The surface this nanobody covered lay across the helices of an HPt domain-containing protein from Gammaproteobacteria. It was a mixed patch, with leucines, an isoleucine and a few aromatic rings set among acidic and other polar side chains. All structures and binding outcomes here were predicted by computation, and none came from an assay.

Target sequence: MIIDRNRMRSMTKNNQKLISTVSQLFLNELPDMILNIEHAYQAANRDELANAVHRLKSGLGNFVTSDYYQEFSYIEMIARDNKPPIVPLDKWFDEWDHTKSKLDILSAELKEMAGI

Starting nanobody: EVQLLESGGGEVQPGGSLRLSCAASGFTFSYYAMSWYRQAPGKQREWVSTISNKGNTYYAESVKGRFTISRDNAKNTLYLQMSSLRAEDTAVYYCAKPKLLRGGAGHGRPSSMYWGQGTLVTVKP

Numbering runs sequentially along each chain, with no antibody scheme. At the start, the binder's CDR2 lay against target E29, P31, D32, L35, N36 and H39, while CDR3 reached target residues including E38, Q42, F93 and D104. Every substitution was in the binder, and each mutant was built on and compared with the template, meaning the best design up to that point.

For the mutant with N53->W in CDR2 and L101->W in CDR3, predicted affinity fell relative to the template. Binder N53 had rested against target P31, while binder L101 had no consistent partner. The mutant could not be placed reliably on the target, so neither tryptophan could be singled out.

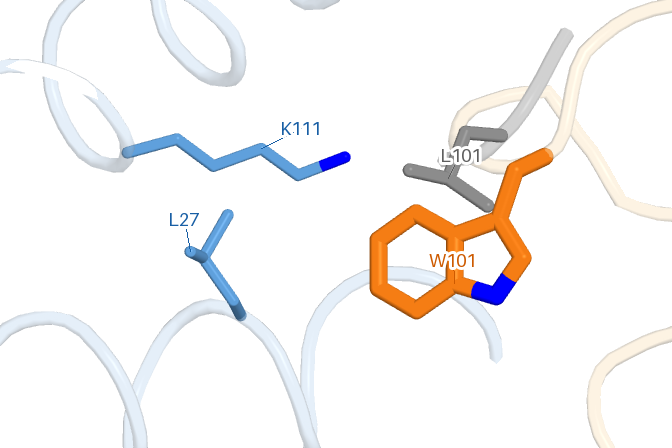
L101->W near target L27 and K111, with the old side chain in gray, the new one in orange and target residues in blue. Each close-up shows one of several predicted models, with close polar atoms joined by dashes; a bond that most other predictions lack is treated as absent in the text.

With G103->Y in CDR3, the binder's computed affinity dropped. The glycine had only grazed target P31, and no dependable pose emerged with tyrosine. Glycine fits tight spaces and allows unusual backbone angles, so the loop may have needed either property here.

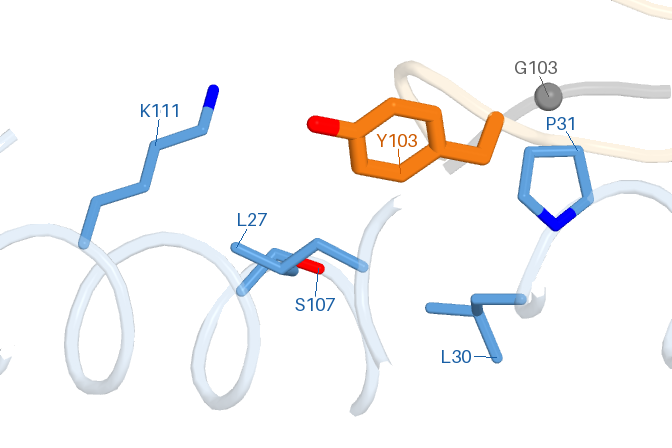
G103->Y with target L27, L30, P31, S107 and K111.

With K54->I, G103->Y and R109->H, predicted binding weakened. Binder K54 in CDR2 had formed a salt bridge with target E29, and binder R109 in CDR3 had paired with target D94 while lying against F93. The new contacts were uncertain, and since the tyrosine had already hurt alone, this said little about its companions.

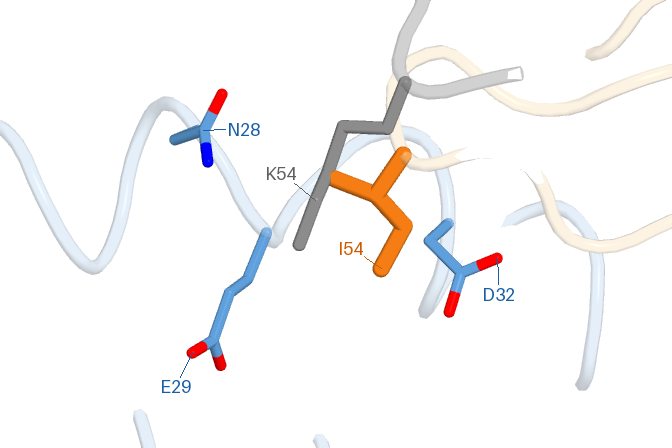
K54->I beside target N28, E29 and D32.

The modelled interface after K54->R, N56->Q and L101->I was plausibly less stable. These substitutions kept each residue's chemical class, yet gave no trustworthy pose. Binder N56 in CDR2 had hydrogen-bonded to target D32, and the longer glutamine might have spoiled that geometry, though it was never tested alone.

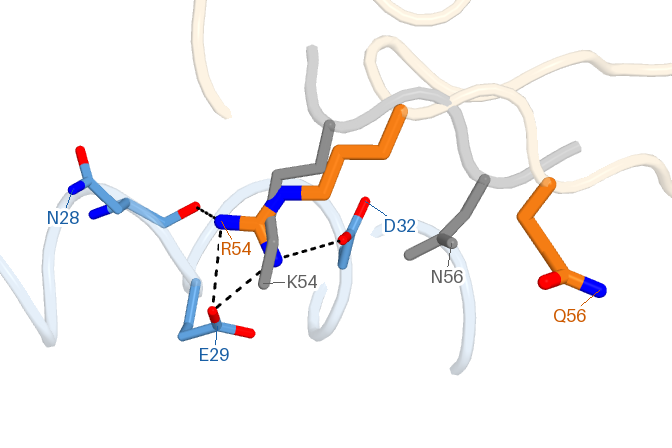
K54->R and N56->Q with target N28, E29 and D32.

After G103->I and G104->Q, the binder was predicted to hold the target more loosely than the template did. These CDR3 glycines had skimmed the target, the first at P31 and the second at L35 and E38. Side chains may have crowded or stiffened the loop, but there was no reliable pose to check.

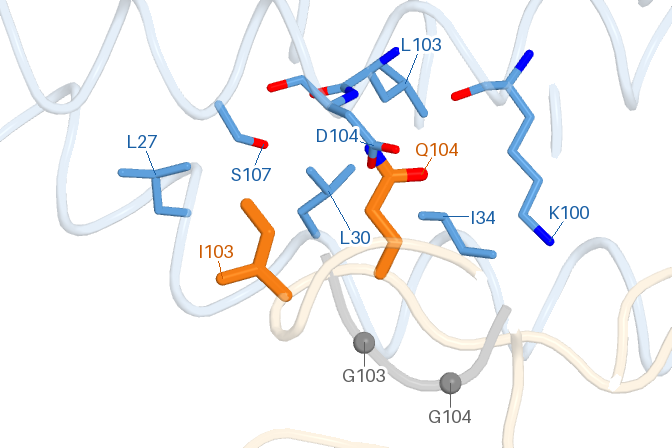
G103->I and G104->Q among target L27, L30, I34, K100, L103, D104 and S107.

As a result of L101->V, G108->A and R109->L, all in CDR3, expected affinity decreased. Of the original residues, only R109 had steady partners, target F93 and D94. Leucine cannot form a salt bridge, which offered one possible cause, although the mutant's position on the target was unresolved.

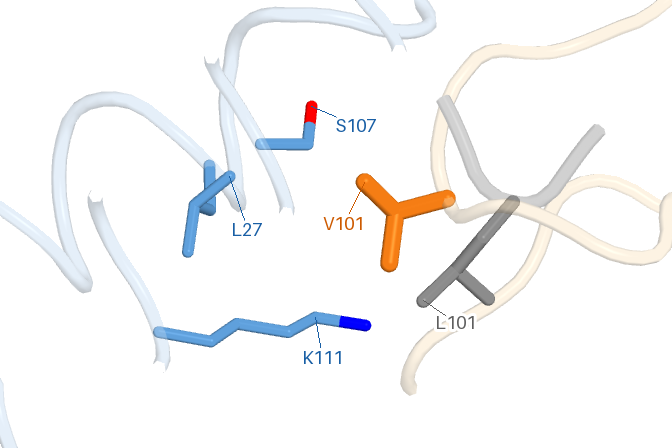
L101->V near target L27, S107 and K111.

For the L101->F and A105->F mutant, predicted affinity stayed about level. Binder F101 gained packing against target L27 and P31. Where the alanine had made only glancing contact, binder F105 lay against target L35, E38, H39 and Q42, and its backbone hydrogen-bonded to E38. However, binder Y58 lost its hydrogen bond to target D32, and binder H107 traded packing against target E38 for Y41. Gains and losses may have cancelled, and the starting design remained the template.

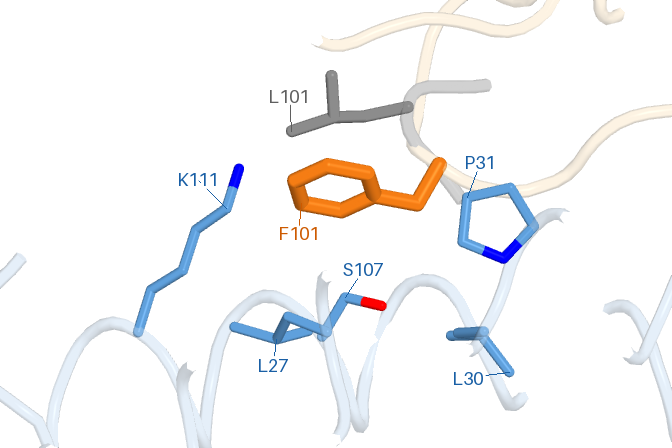
L101->F with target L27, L30, P31, S107 and K111.

With T50->S in CDR2, the binder's predicted affinity rose sharply. Threonine had pressed against target L35, whereas serine only brushed it, so the contacts alone did not explain the gain. Serine keeps the hydroxyl but lacks the branching methyl group, and the extra room may have let the surrounding interface settle. This mutant became the template.

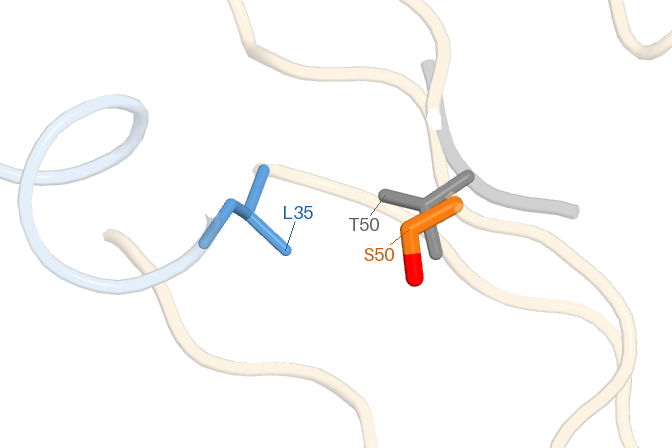
T50->S beside target L35.

With S50->F, L100->K and G104->M, computed binding weakened greatly. In the template, binder S50 had sat by target L35, binder L100 had leaned on target D104, and binder G104 had lightly touched target P31, I34, L35, E38 and K100. No credible pose was found. Lysine might have suited the nearby aspartate, so added bulk at the other positions seemed the likelier problem.

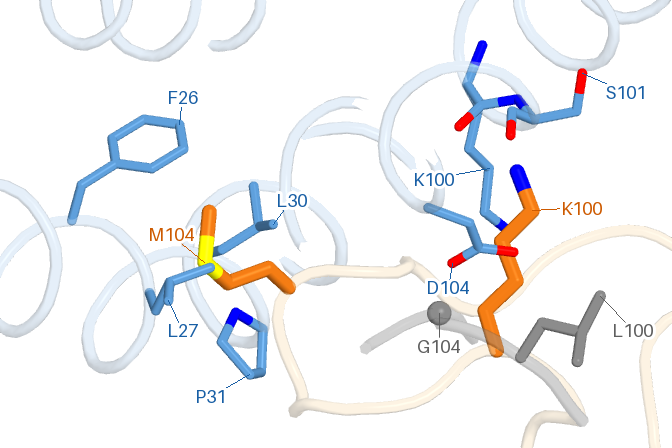
G104->M and L100->K, laid onto the earlier design's pose, with target F26, L27, L30, P31, K100, S101 and D104.

The modelled interface after Y31->D, K54->N and H107->L was plausibly more stable. Binder position 31, in CDR1, had no steady contact before or after. Binder N54 exchanged the lysine's salt bridge to target E29 for hydrogen bonds to target D32 and N28, including the N28 backbone. Binder L107 rested on target E38, where histidine had hydrogen-bonded to target Q42 and packed against Q42 and F93. The backbone of binder Y59 also gained a hydrogen bond to target H39, while binder Y58 lost its bond to target N36. A short amide may have suited that polar patch better than a flexible lysine, and all three substitutions were carried forward.

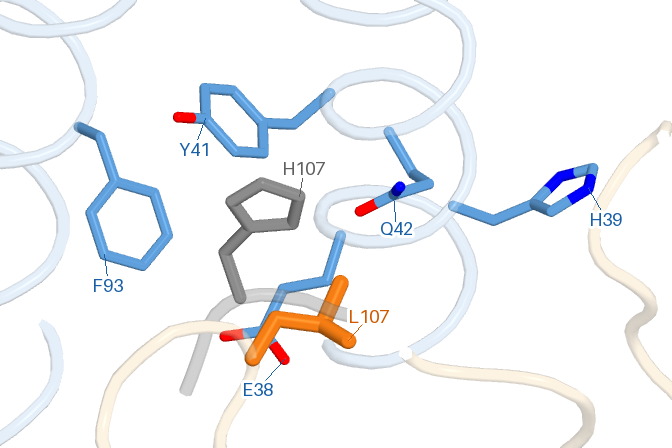
H107->L with target E38, H39, Y41, Q42 and F93.

After S50->T, N54->K and L107->V, the binder was expected to grip far more loosely than the template. Binder T50 met target L35, as the serine by then also did, and binder K54 regained its salt bridge to target E29 at the cost of the asparagine's hydrogen bonds. Binder V107 reached beyond target E38 to Y41, Q42 and F93. Elsewhere, binder Y58 and R109 recovered polar contacts, while binder N53 and Y59 lost hydrogen bonds to target N28 and H39. Given its earlier isolated effect, threonine at position 50 was the leading suspect.

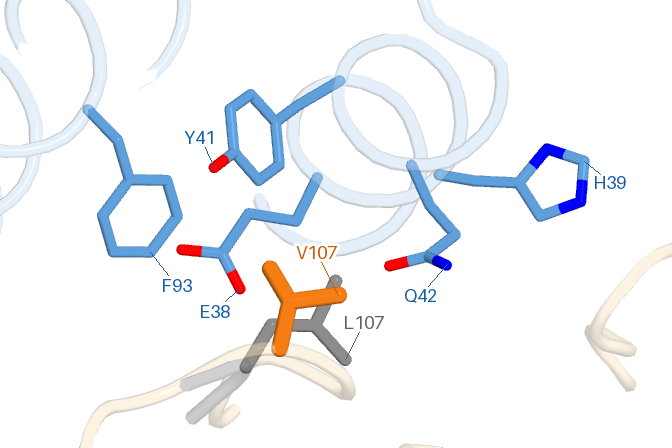
L107->V with target E38, H39, Y41, Q42 and F93.

As a result of L107->H alone, predicted affinity decreased. Leucine had simply packed against target E38, whereas histidine touched target L35, E38 and H39 and made backbone-mediated hydrogen bonds with the latter two. This reversion showed that leucine contributed to the template, although the contacts did not show why. Perhaps the new bonds failed to repay the cost of stripping water from a polar ring.

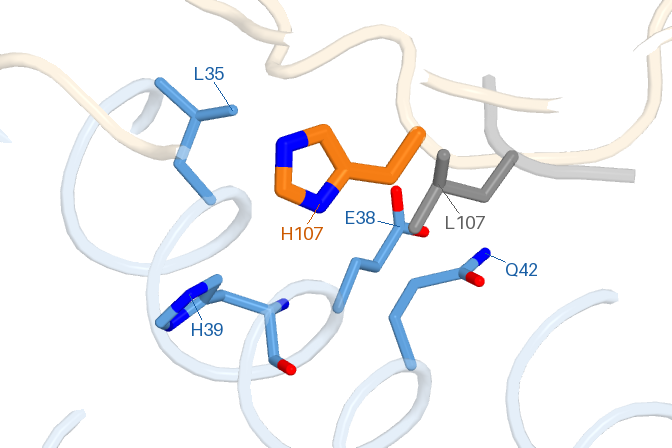
L107->H beside target L35, E38, H39 and Q42.

For the N54->R, G104->S and A105->G mutant, computed affinity fell below the template's. Binder R54 lay against target N28 and formed a salt bridge with E29, giving up the hydrogen bonds to target N28 and D32. Binder S104 and Y58 gained hydrogen bonds to target E38 and N36, respectively, and binder position 105 stayed marginal. The result fitted a preference for asparagine over a long cation at position 54, though the CDR3 changes could also have mattered.

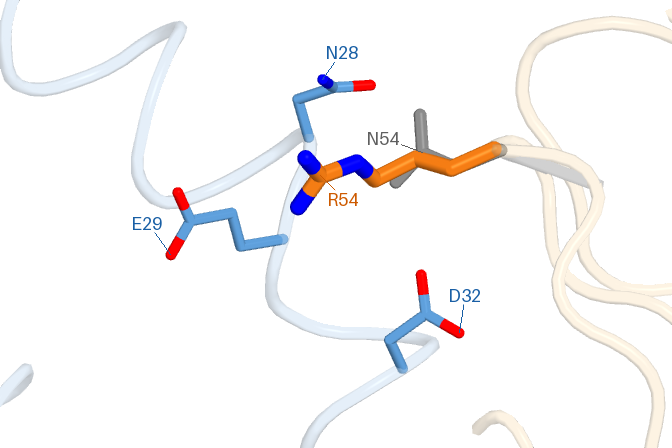
N54->R with target N28, E29 and D32.

With L100->E and R102->S in CDR3, the binder's predicted affinity rose. Binder R102 had sat close to another positive charge, target K111. Serine removed that likely repulsion, tucked against target L30 and L103, and hydrogen-bonded to target D104. Binder E100 still lay against that aspartate, a pairing of acids with no obvious benefit. Nearby, binder L101 left target K100, L103 and D104 for K111, the backbone of binder G103 bonded to target K100, and binder L107 reached target F93. Serine offered the clearer explanation, but neither substitution was isolated, and both entered the template.

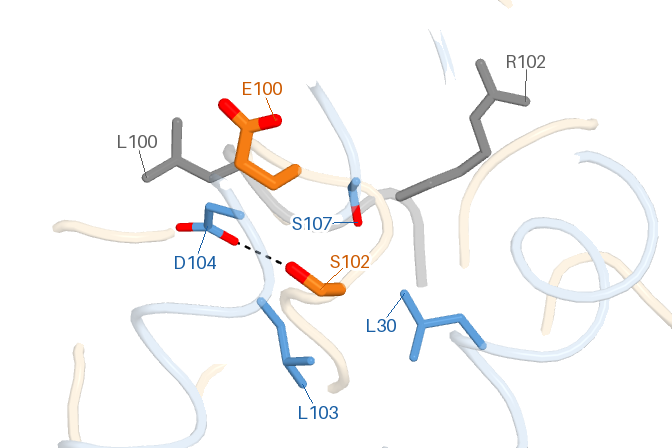
R102->S and L100->E, with the old binder laid onto the new pose, near target L30, L103, D104 and S107.

With S50->V, Y58->N and G104->V, modelled binding weakened severely. Binder Y58 in CDR2 had hydrogen-bonded to target D32 and covered L35, N36 and H39, a span asparagine could hardly match. The valines restored branching at binder position 50 and replaced a glycine that had skirted target I34, L35 and E38. Any of these could have hurt, and no reliable pose distinguished them.

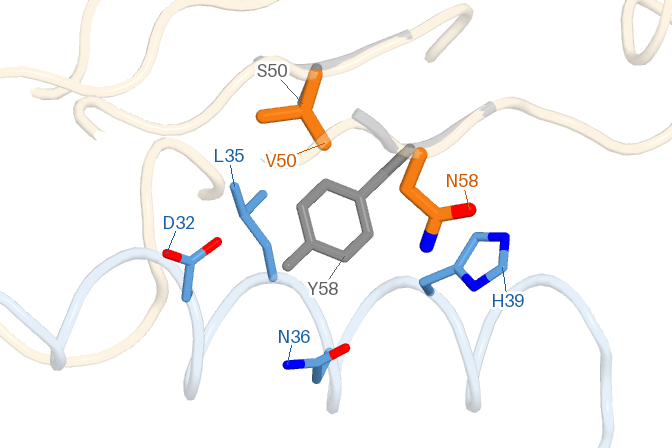
Y58->N and S50->V, laid onto the earlier design's pose, with target D32, L35, N36 and H39.

The computed interface after G103->L and L107->I was plausibly less stable. Binder L103 packed against target I34, K100, L103 and D104 but lacked the glycine's backbone hydrogen bond to K100. Binder I107 kept target E38 and Q42, added a backbone bond to E38, and traded F93 for L35 and H39. Binder R109 picked up target F93 and D94, but binder S50, L101 and S102 lost their packing against target L35, K111 and L30, respectively. The new side chains seemed to have gained contact by displacing other residues.

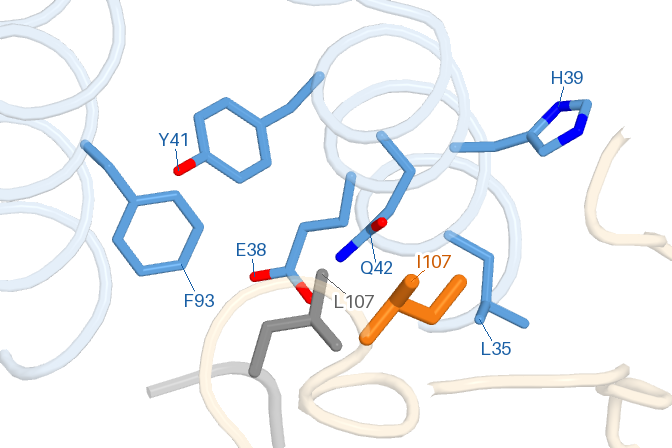
L107->I with target L35, E38, H39, Y41, Q42 and F93.

After S50->P, Y59->D and S102->R, the binder was predicted to hold on much more loosely than the template. Binder S50 had touched target L35, the backbone of binder Y59 had bonded to target H39, and binder S102 had fitted against target L30, L103 and D104. No convincing pose remained. Proline may have distorted the strand, aspartate removed an aromatic ring, and arginine may have revived the repulsion with target K111.

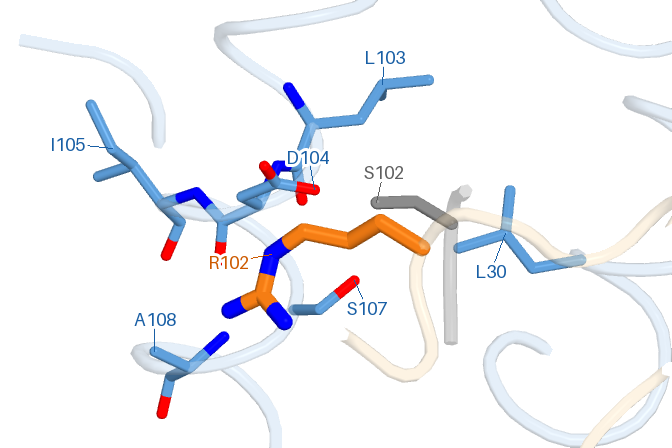
S102->R, laid onto the earlier design's pose, with target L30, L103, D104, I105, S107 and A108.

The best design overall carried Y31->D, T50->S, K54->N, L100->E, R102->S and H107->L. Its predicted binding was far better than that of the start, and its interface was modelled with confidence.

Final nanobody: EVQLLESGGGEVQPGGSLRLSCAASGFTFSDYAMSWYRQAPGKQREWVSSISNNGNTYYAESVKGRFTISRDNAKNTLYLQMSSLRAEDTAVYYCAKPKELSGGAGLGRPSSMYWGQGTLVTVKP

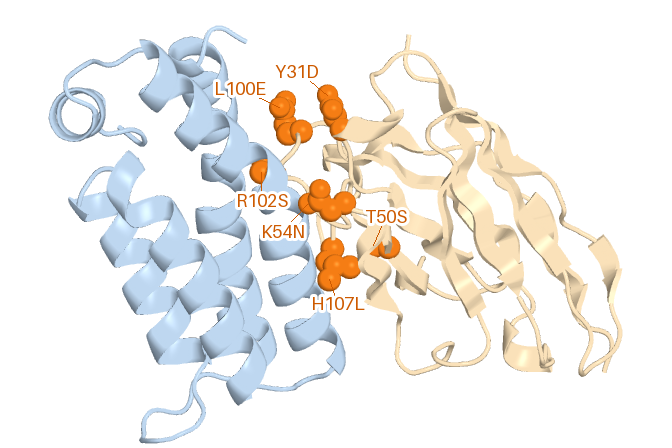
The whole final complex, with the target in pale blue, the binder in pale orange and side chains that differ from the start as orange spheres.

Overall, the predictions favored a CDR2 with short, neutral hydrogen-bonding side chains, binder S52, N53, N54 and N56, gathered around target N28 and D32. Beside them, the aromatic rings of binder Y58 and framework W47 covered target L35, N36, H39 and Q42. The clearest single preference was for a small serine at binder position 50, facing target L35. In CDR3, the predictions favored leucine over histidine at 107, near target E38 and F93, and glycine at 103. Less directly, they supported glycine at binder 104 and a small polar residue at binder 102, next to target D104. Binder D31 and E100 were never shown to help on their own.

The predictions argued against branching or bulk at binder position 50, large side chains on those CDR3 glycines, and long positive residues at binder 54 or 102, although much of that evidence came from combined substitutions. Extra contacts were a poor guide on this surface, where smaller side chains often gave the better predicted binding.